The target was a DUF4375 domain-containing protein from Flavobacteriales.

Target sequence: MENKYSKYSDDILIQMMENGLDLDENMFEVLTELGIRKHPKTKDYCIRSLYRDLGYDEYFVSSAFSTLYSIDENEAILFAKNNYEKFHGNALKTLLSELWIDSKIYKENPKKVELVKLLKQYLVTLPKEQIIGIQDDYSEFMNVYKNI

Starting minibinder sequence: MHPILKQALDVYHEFREYEDSNPDLDYDIVLGFLEELKSLYWQAPPDKDEAVRFMLRVVNSALN

Here is the predicted structure of the unmutated complex.
Amino acid sequence: MENKYSKYSDDILIQMMENGLDLDENMFEVLTELGIRKHPKTKDYCIRSLYRDLGYDEYFVSSAFSTLYSIDENEAILFAKNNYEKFHGNALKTLLSELWIDSKIYKENPKKVELVKLLKQYLVTLPKEQIIGIQDDYSEFMNVYKNI
Amino acid sequence: MHPILKQALDVYHEFREYEDSNPDLDYDIVLGFLEELKSLYWQAPPDKDEAVRFMLRVVNSALN
Repeated sequence: MENKYSKYSDDILIQMMENGLDLDENMFEVLTELGIRKHPKTKDYCIRSLYRDLGYDEYFVSSAFSTLYSIDENEAILFAKNNYEKFHGNALKTLLSELWIDSKIYKENPKKVELVKLLKQYLVTLPKEQIIGIQDDYSEFMNVYKNI
Repeated sequence: MHPILKQALDVYHEFREYEDSNPDLDYDIVLGFLEELKSLYWQAPPDKDEAVRFMLRVVNSALN
């Protein structure tokens, strides 16, 4: 749970996010730390990062989405429902992973069930080379949701 | 499924049931789930550690 930004004050972390740090790895770690703290700006930063970077930086998108999901699951599901076709590589891996990890509660969240149905239809249209890199999470996702 | 990932999933799903059944979460109970997942994270192979990290993020979000 520790990361190298745990020692910085909220004000410094916010300043790093607002100044647009040219630190691709460090920026998502700053966002992760804000999420750990439940800082009230975290959700806005996740959403801004997702809209800026979806389709461009699969690792930022993975971190932003994972953080958003952990603090506001319904907002994460809504974003994914509207944008799942733009998730590639590690971002798609993360989306599938988090949904199959949370599969035991899917029947109590109709928006998650709807997203899963859309993803199942979408994933069968993808070229095999896009699936090979995320095969483990694809297989787990399809297995845990086989009856939907 | 890798056995460490299976154990982490079992712990995580117990946490989610606890969370769903209890509108006011007990700090020490959540911390217990978190510490158990941390132990499993350190044992997870490199290709499975992101999954356990996600579980940690969710449980940690519940501490406060």

All structures and binding effects described here were computed rather than measured, and may be mistaken.

Round 1 tested Arg57Met in helix 3 of the binder, where the arginine had packed against and hydrogen-bonded to target Ser66. The predicted effect on binding was unfavorable, and the starting design was retained. The variant could not be placed reliably on the target. Methionine cannot donate that hydrogen bond, which may have mattered in this sequence.

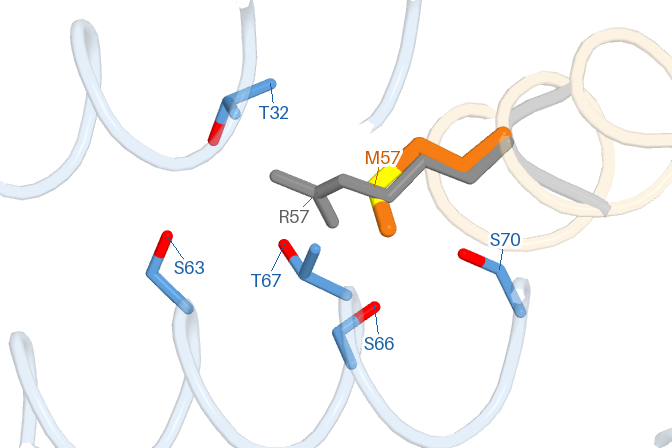
Arg57Met overlaid on the earlier pose, with the old side chain in gray, the new one in orange and target residues, including Ser66 and Ser70, in blue. Each close-up shows one of several predicted models, with close polar atoms joined by dashes; the discussion ignores those that don't recur across predictions.

Round 2 combined Met1Thr/Leu34Ile. Binder Met1 had rested on target Trp100, while Leu34, in helix 2, had no consistent target contact. Modelling pointed to a probable loss in affinity, and the pair was dropped. No reliable binding mode emerged. Threonine may have been too short to cover the tryptophan, but the two effects could not be separated.

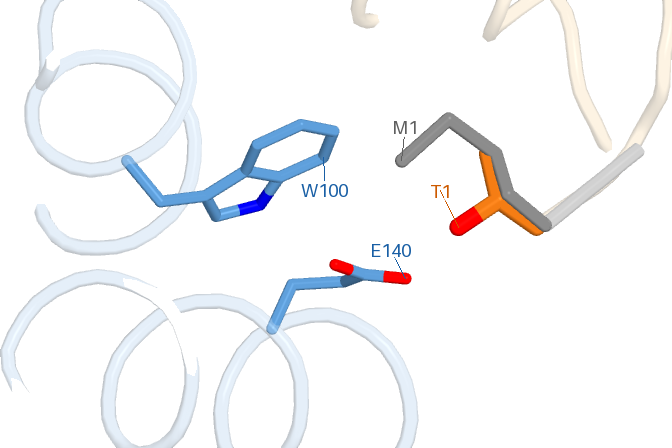
Met1Thr overlaid on the earlier pose, with target Trp100 and Glu140.

Round 3 combined Arg57Thr/Asn64His, replacing the arginine at target Ser66 and a terminal asparagine that had grazed target Lys38. Predicted affinity improved over the best design so far, and both substitutions were kept. Thr57 only brushed target Thr32, Ile36 and Ser70, whereas His64 packed against Ile36 and Arg37 and hydrogen-bonded to the Ile36 backbone. Binder Glu50 traded its salt bridge with target Lys93 for a hydrogen bond to Asn90. The histidine contacts offered a plausible explanation, although neither substitution was tested alone.

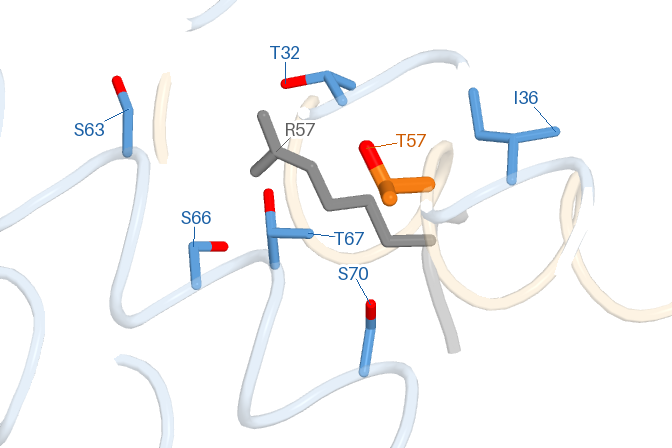
Arg57Thr with target Thr32, Ile36, Ser66 and Ser70.

Round 4 tested Phe54Lys in helix 3, where the ring had lain against target Tyr69, Glu98 and Ile101. The computed effect on binding was strongly unfavorable, and Phe54 stayed. The complex no longer had a dependable predicted arrangement. Despite the nearby glutamate, a flexible, charged chain probably could not replace the broad nonpolar face of the ring.

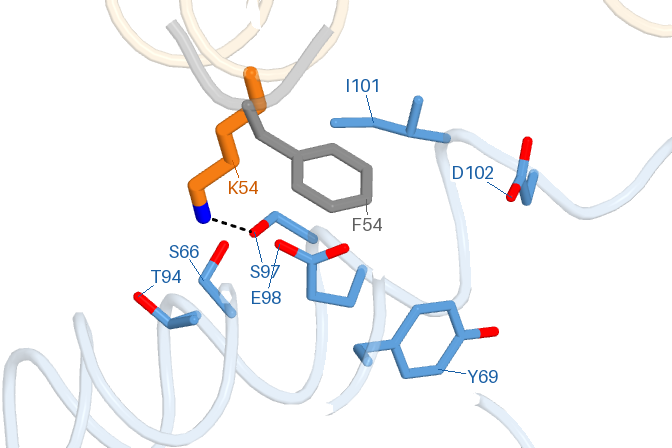
Phe54Lys with target Tyr69, Glu98 and Ile101.

Round 5 tested Ser61Ile, also in helix 3. The serine had touched target Ile36 and formed a backbone hydrogen bond to target Lys38. The prediction indicated a likely gain in affinity, and Ile61 was carried forward. It packed against target Ile36 and Ser70, and binder Trp42 reached target Met1. The added nonpolar surface beside Ile36 apparently outweighed the loss of the hydrogen bonds from binder positions 61 and 64.

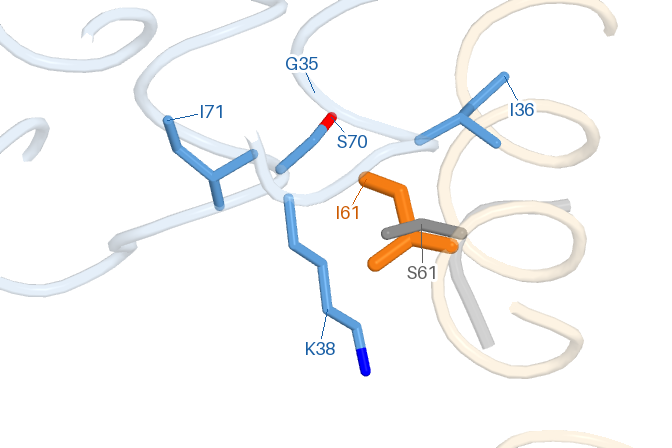
Ser61Ile with target Ile36, Lys38 and Ser70.

Round 6 tested Leu31Lys, at a helix 2 position with no persistent target contact. Predicted affinity fell far below that of the best design so far, and the substitution was discarded. The lysine made no lasting contact either, but the binder shifted and its Trp42 left target Met1. The effect was presumably indirect, perhaps through disturbed packing among the binder's helices.

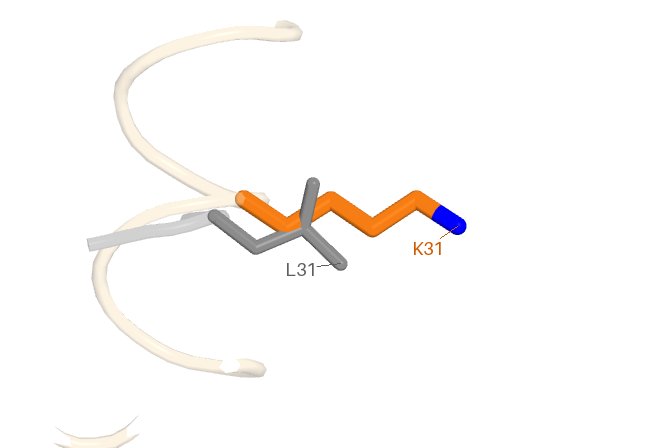
Leu31Lys, with no target residue near enough to be drawn.

Round 7 tested Leu34Lys, another helix 2 leucine without a regular partner on the target. Its predicted effect on binding was unfavorable, so Leu34 remained. Lys34 formed a salt bridge with target Glu2, and binder Ile61 gained contact with target Lys38. These additions did not explain the decline, though an exposed ion pair near a chain end may be worth little.

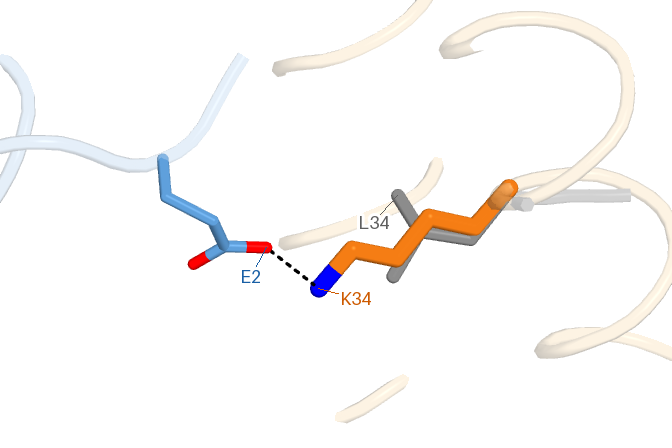
Leu34Lys with target Glu2.

Round 8 returned to Phe54Lys, now with Ile61 present and the ring still against target Tyr69, Glu98 and Ile101. The models suggested a loss in affinity, and the phenylalanine was retained. This time the lysine hydrogen-bonded to target Ser97 and lay against Glu98, without a salt bridge. Contact with Tyr69 and Ile101 disappeared, as did the hydrogen bond from binder Tyr12 to target Asp102. Polar contacts seemed a poor exchange for aromatic packing.

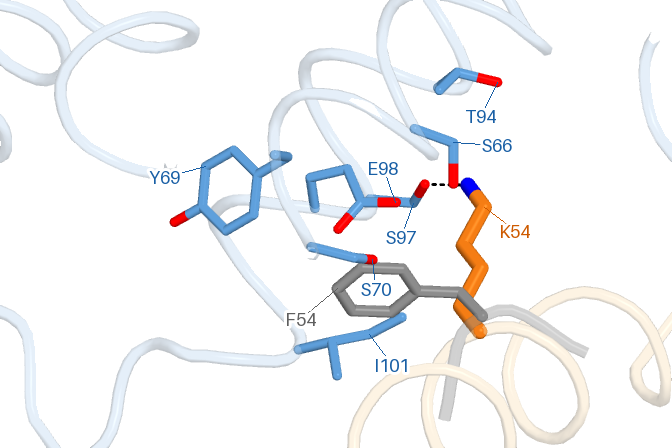
Phe54Lys with target Tyr69, Ser97, Glu98 and Ile101.

Round 9 tested Asp47Ser, in a binder loop where the aspartate had sat near the like charge of target Asp136. Computed affinity declined from the best design so far, and Asp47 was kept. The serine scarcely reached target Lys93, and binder Trp42 lost contact with target Met1. Removing a repulsion would ordinarily help, so the local contacts left this result unexplained.

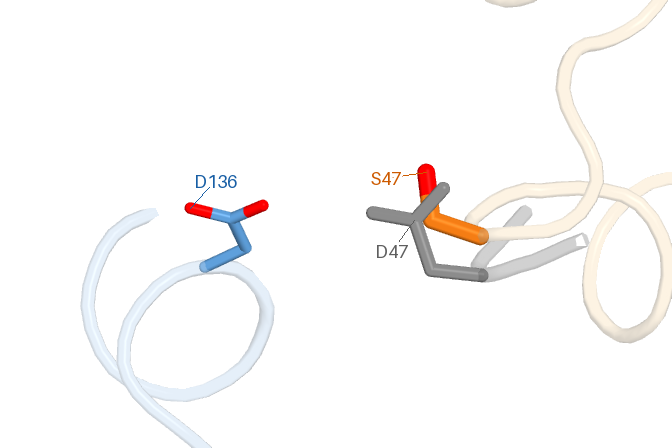
Asp47Ser with target Asp136.

Round 10 tested Arg16Ala in helix 1. The arginine had formed a salt bridge with target Asp102, packed against Ile105 and Tyr106, and hydrogen-bonded to Tyr106. The effect on binding was predicted to be strongly unfavorable, and the substitution was rejected. No well-defined complex was obtained, probably because alanine supplied neither the charge nor the reach for these interactions.

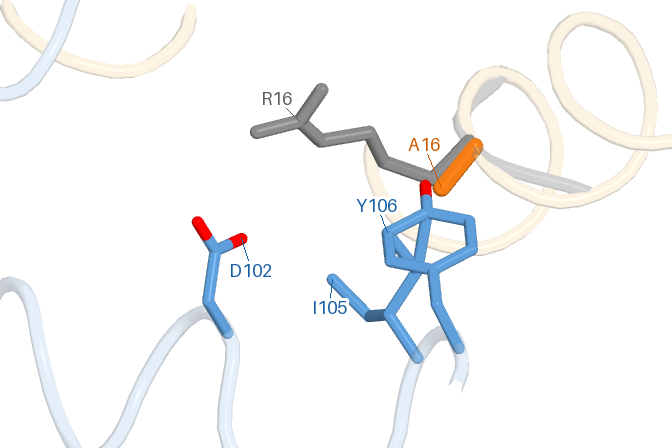
Arg16Ala overlaid on the earlier pose, with target Asp102, Ile105 and Tyr106.

Round 11 tested Leu9His, at a helix 1 residue nestled against target Trp100 and Ile101. The calculation indicated a large loss in affinity, and Leu9 stayed. The binder's placement became uncertain. A polar imidazole was probably ill suited to this hydrophobic patch, where burial would cost it hydrogen bonds to water.

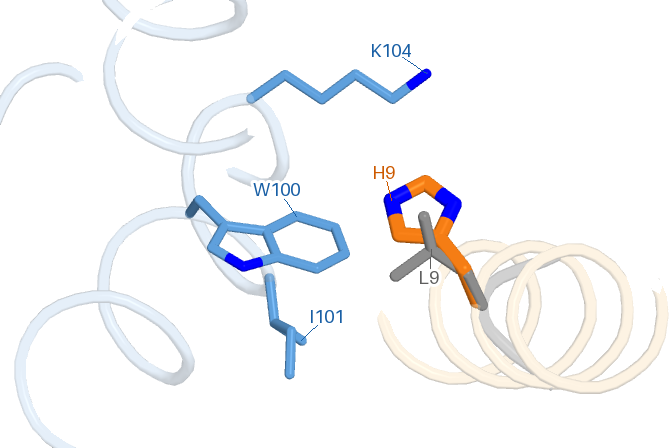
Leu9His overlaid on the earlier pose, with target Trp100, Ile101 and Lys104.

Round 12 combined Phe54Val/His64Asn. Phe54 had contacted target Tyr69, Glu98 and Ile101, and His64 had contacted Ile36 and Arg37. Predicted affinity dropped steeply from the best design so far, and neither substitution was kept. The variant lacked a credible docked structure. Valine's smaller surface may have left a gap, consistent with a need for the ring at position 54, but the histidine's removal could also have contributed.

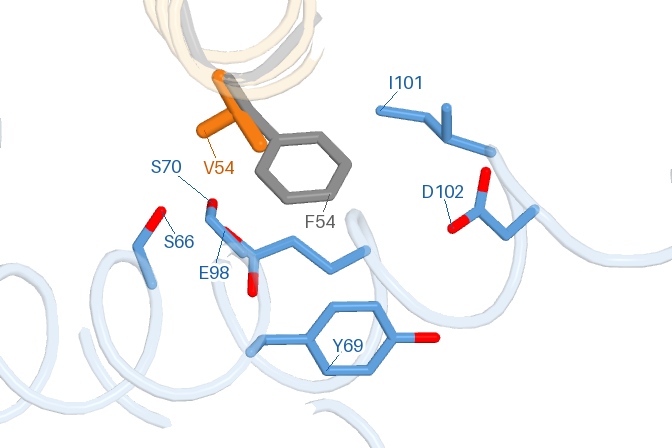
Phe54Val overlaid on the earlier pose, with target Tyr69, Glu98 and Ile101.

Round 13 combined Arg16Met/His64Asn, replacing the arginine at target Asp102, Ile105 and Tyr106 and the histidine at Ile36 and Arg37. The modelled effect on binding was strongly unfavorable, and both were discarded. Again no reliable complex resulted. Methionine preserved much of the arginine's length but not its charge, which, together with the alanine result, suggested that the salt bridge mattered. The second substitution left that inference tentative.

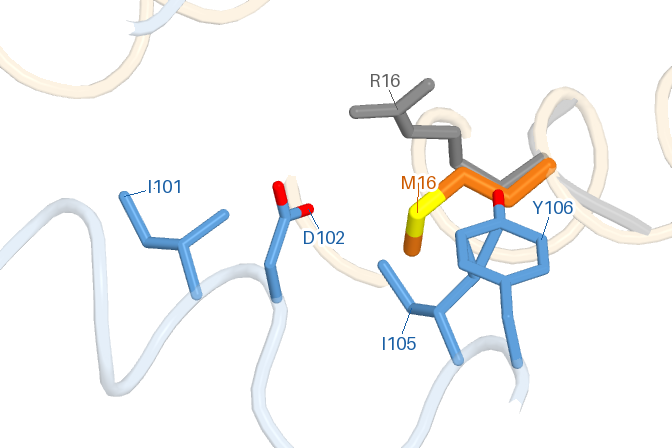
Arg16Met overlaid on the earlier pose, with target Asp102, Ile105 and Tyr106.

Round 14 tested Val58Lys in helix 3, where the valine had only skimmed target Ser70. Modelling pointed to a probable gain in affinity, and Lys58 was adopted. It packed along target Tyr69 and Ser70, hydrogen-bonded to Ser70 and formed a salt bridge with Glu98. Binder Glu50 regained target Lys93, Ala51 met Trp100, and Phe54 exchanged Tyr69 and Ile101 for Ser66. The long chain probably brought a positive charge to Glu98 without sacrificing the neighboring ring.

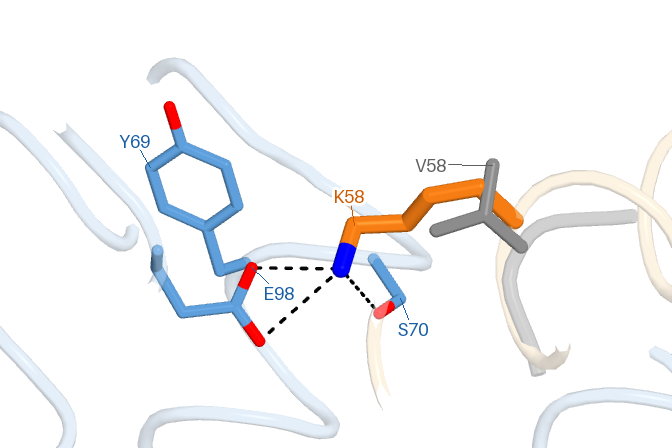
Val58Lys with target Tyr69, Ser70 and Glu98.

Round 15 tested Tyr12His in helix 1, where the tyrosine had packed against target Ile101 and hydrogen-bonded to Asp102. Predicted affinity declined relative to the best design so far, and Tyr12 remained. Histidine preserved both interactions, but binder Thr57 and Lys58 lost their packing against target Thr32 and Ser70, respectively. The smaller, more polar ring may have seated the binder less snugly.

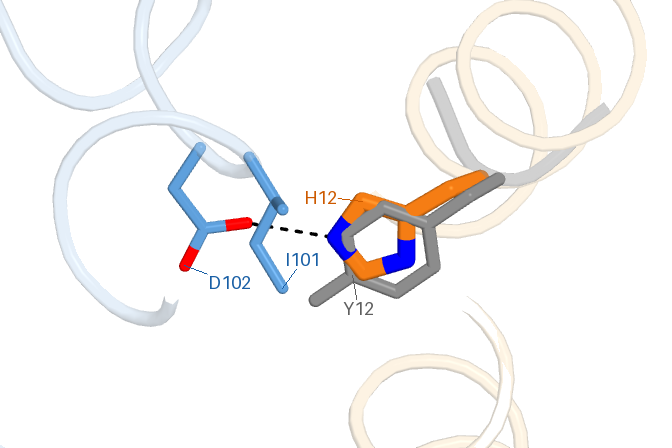
Tyr12His with target Ile101 and Asp102.

Round 16 tested Tyr12Lys at the same site beside target Ile101 and Asp102. The computed effect on binding was strongly unfavorable, and the tyrosine was again retained. No trustworthy binding mode was found, even though lysine could in principle pair with Asp102. The order of tyrosine, histidine and lysine suggested that a large ring against Ile101 counted for more than complementary charge.

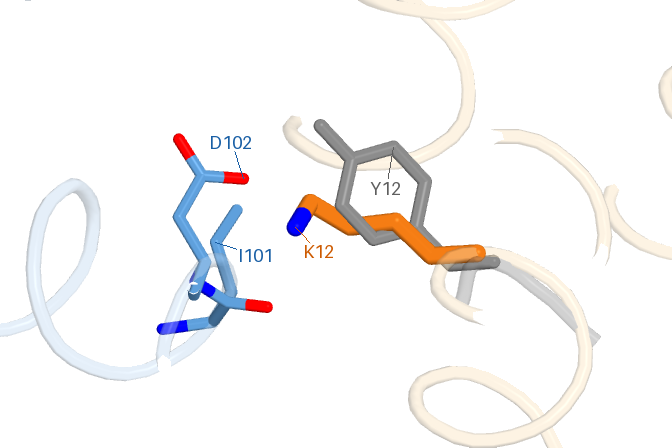
Tyr12Lys overlaid on the earlier pose, with target Ile101 and Asp102.

Round 17 tested Thr57Met, where the threonine had packed only against target Thr32. The prediction indicated a likely gain in affinity, and Met57 was carried forward. It spanned target Thr32, Gly35, Thr67 and Ser70, while binder Met1 gained contact with target Glu140. The long, flexible chain appeared to fill a surface lined by small residues. Methionine had fared worse than arginine in round 1, so its benefit may have depended on the intervening substitutions at positions 58, 61 and 64.

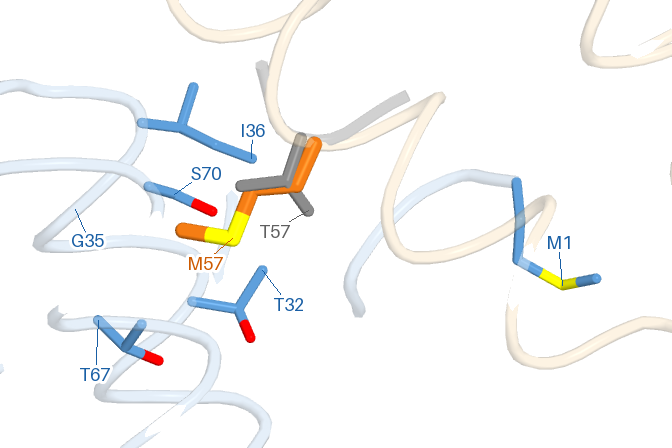
Thr57Met with target Thr32, Gly35, Thr67 and Ser70.

Round 18 tested Met1Phe, replacing the binder residue that lay against target Trp100 and Glu140. Computed affinity fell below that of the best design so far, and the methionine stayed. Phenylalanine kept both contacts, but binder Tyr12 lost its hydrogen bond to target Asp102. The contacts gave no firm explanation, although a rigid ring may have adapted less readily than methionine.

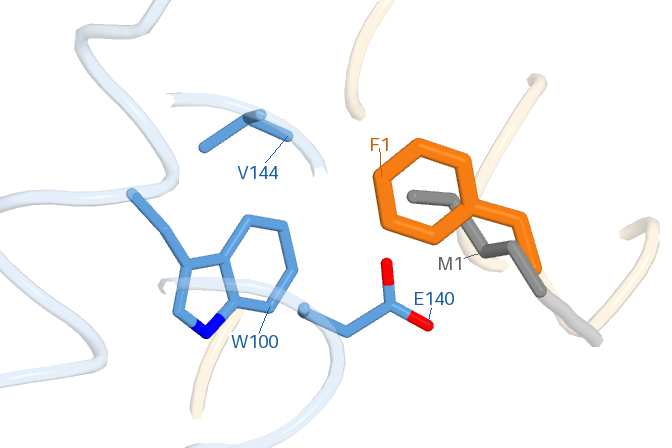
Met1Phe with target Trp100, Glu140 and Val144.

Round 19 combined Glu19Lys/Leu34Lys, in helices 1 and 2, where neither original residue had touched the target consistently. The predicted effect on binding was favorable, and both were kept. Lys19 made no lasting contact, Lys34 only grazed target Met1, and binder Tyr12 lost its hydrogen bond to Asp102, so direct contacts did not explain the gain. Added positive charge may have complemented the acidic target. However, Leu34Lys alone had been unfavorable in an earlier background, and Glu19Lys was never isolated.

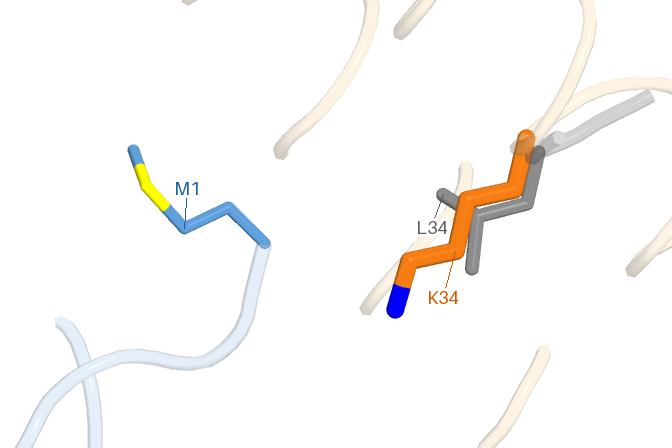
Leu34Lys with target Met1.

The best design overall carried Glu19Lys/Leu34Lys/Arg57Met/Val58Lys/Ser61Ile/Asn64His. It was predicted to bind far better than the starting design, with a confidently modelled interface.

Final sequence: MHPILKQALDVYHEFREYKDSNPDLDYDIVLGFKEELKSLYWQAPPDKDEAVRFMLMKVNIALH

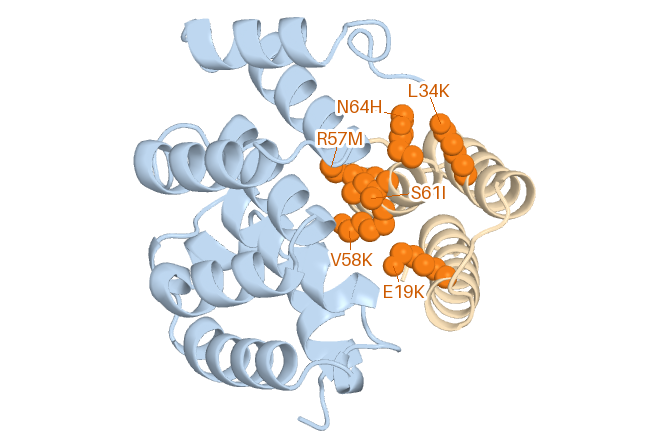
The final complex, with the target in pale blue, the binder in pale orange and side chains that differ from the start as orange spheres.

Overall, the predictions favored nonpolar cover of target Trp100 and Ile101, with flexible methionine at binder position 1, leucine at 9 and tyrosine at 12, supported by Leu5, Ala51 and Met55. They favored arginine at 16, opposite target Asp102, and lysine at 58, reaching Glu98. Binder Lys48 and Glu50 paired with target Asp136 and Lys93 but were never varied. Along helix 3, the models preferred phenylalanine at 54, isoleucine at 61 against target Ile36 and, once its neighbors had changed, methionine at 57 across Thr32, Gly35, Thr67 and Ser70. His64 also covered Ile36, though its contribution was not isolated.

The predictions disfavored polar or charged replacements at binder positions 9, 12 and 54, removal of the charge at 16, lysine at 31 despite its lack of target contact, and serine at 47 despite the repulsion it relieved. Lysine near an acidic target residue was predicted to help where it replaced a side chain that made little contact, as at 58, but not where it displaced a well-packed ring.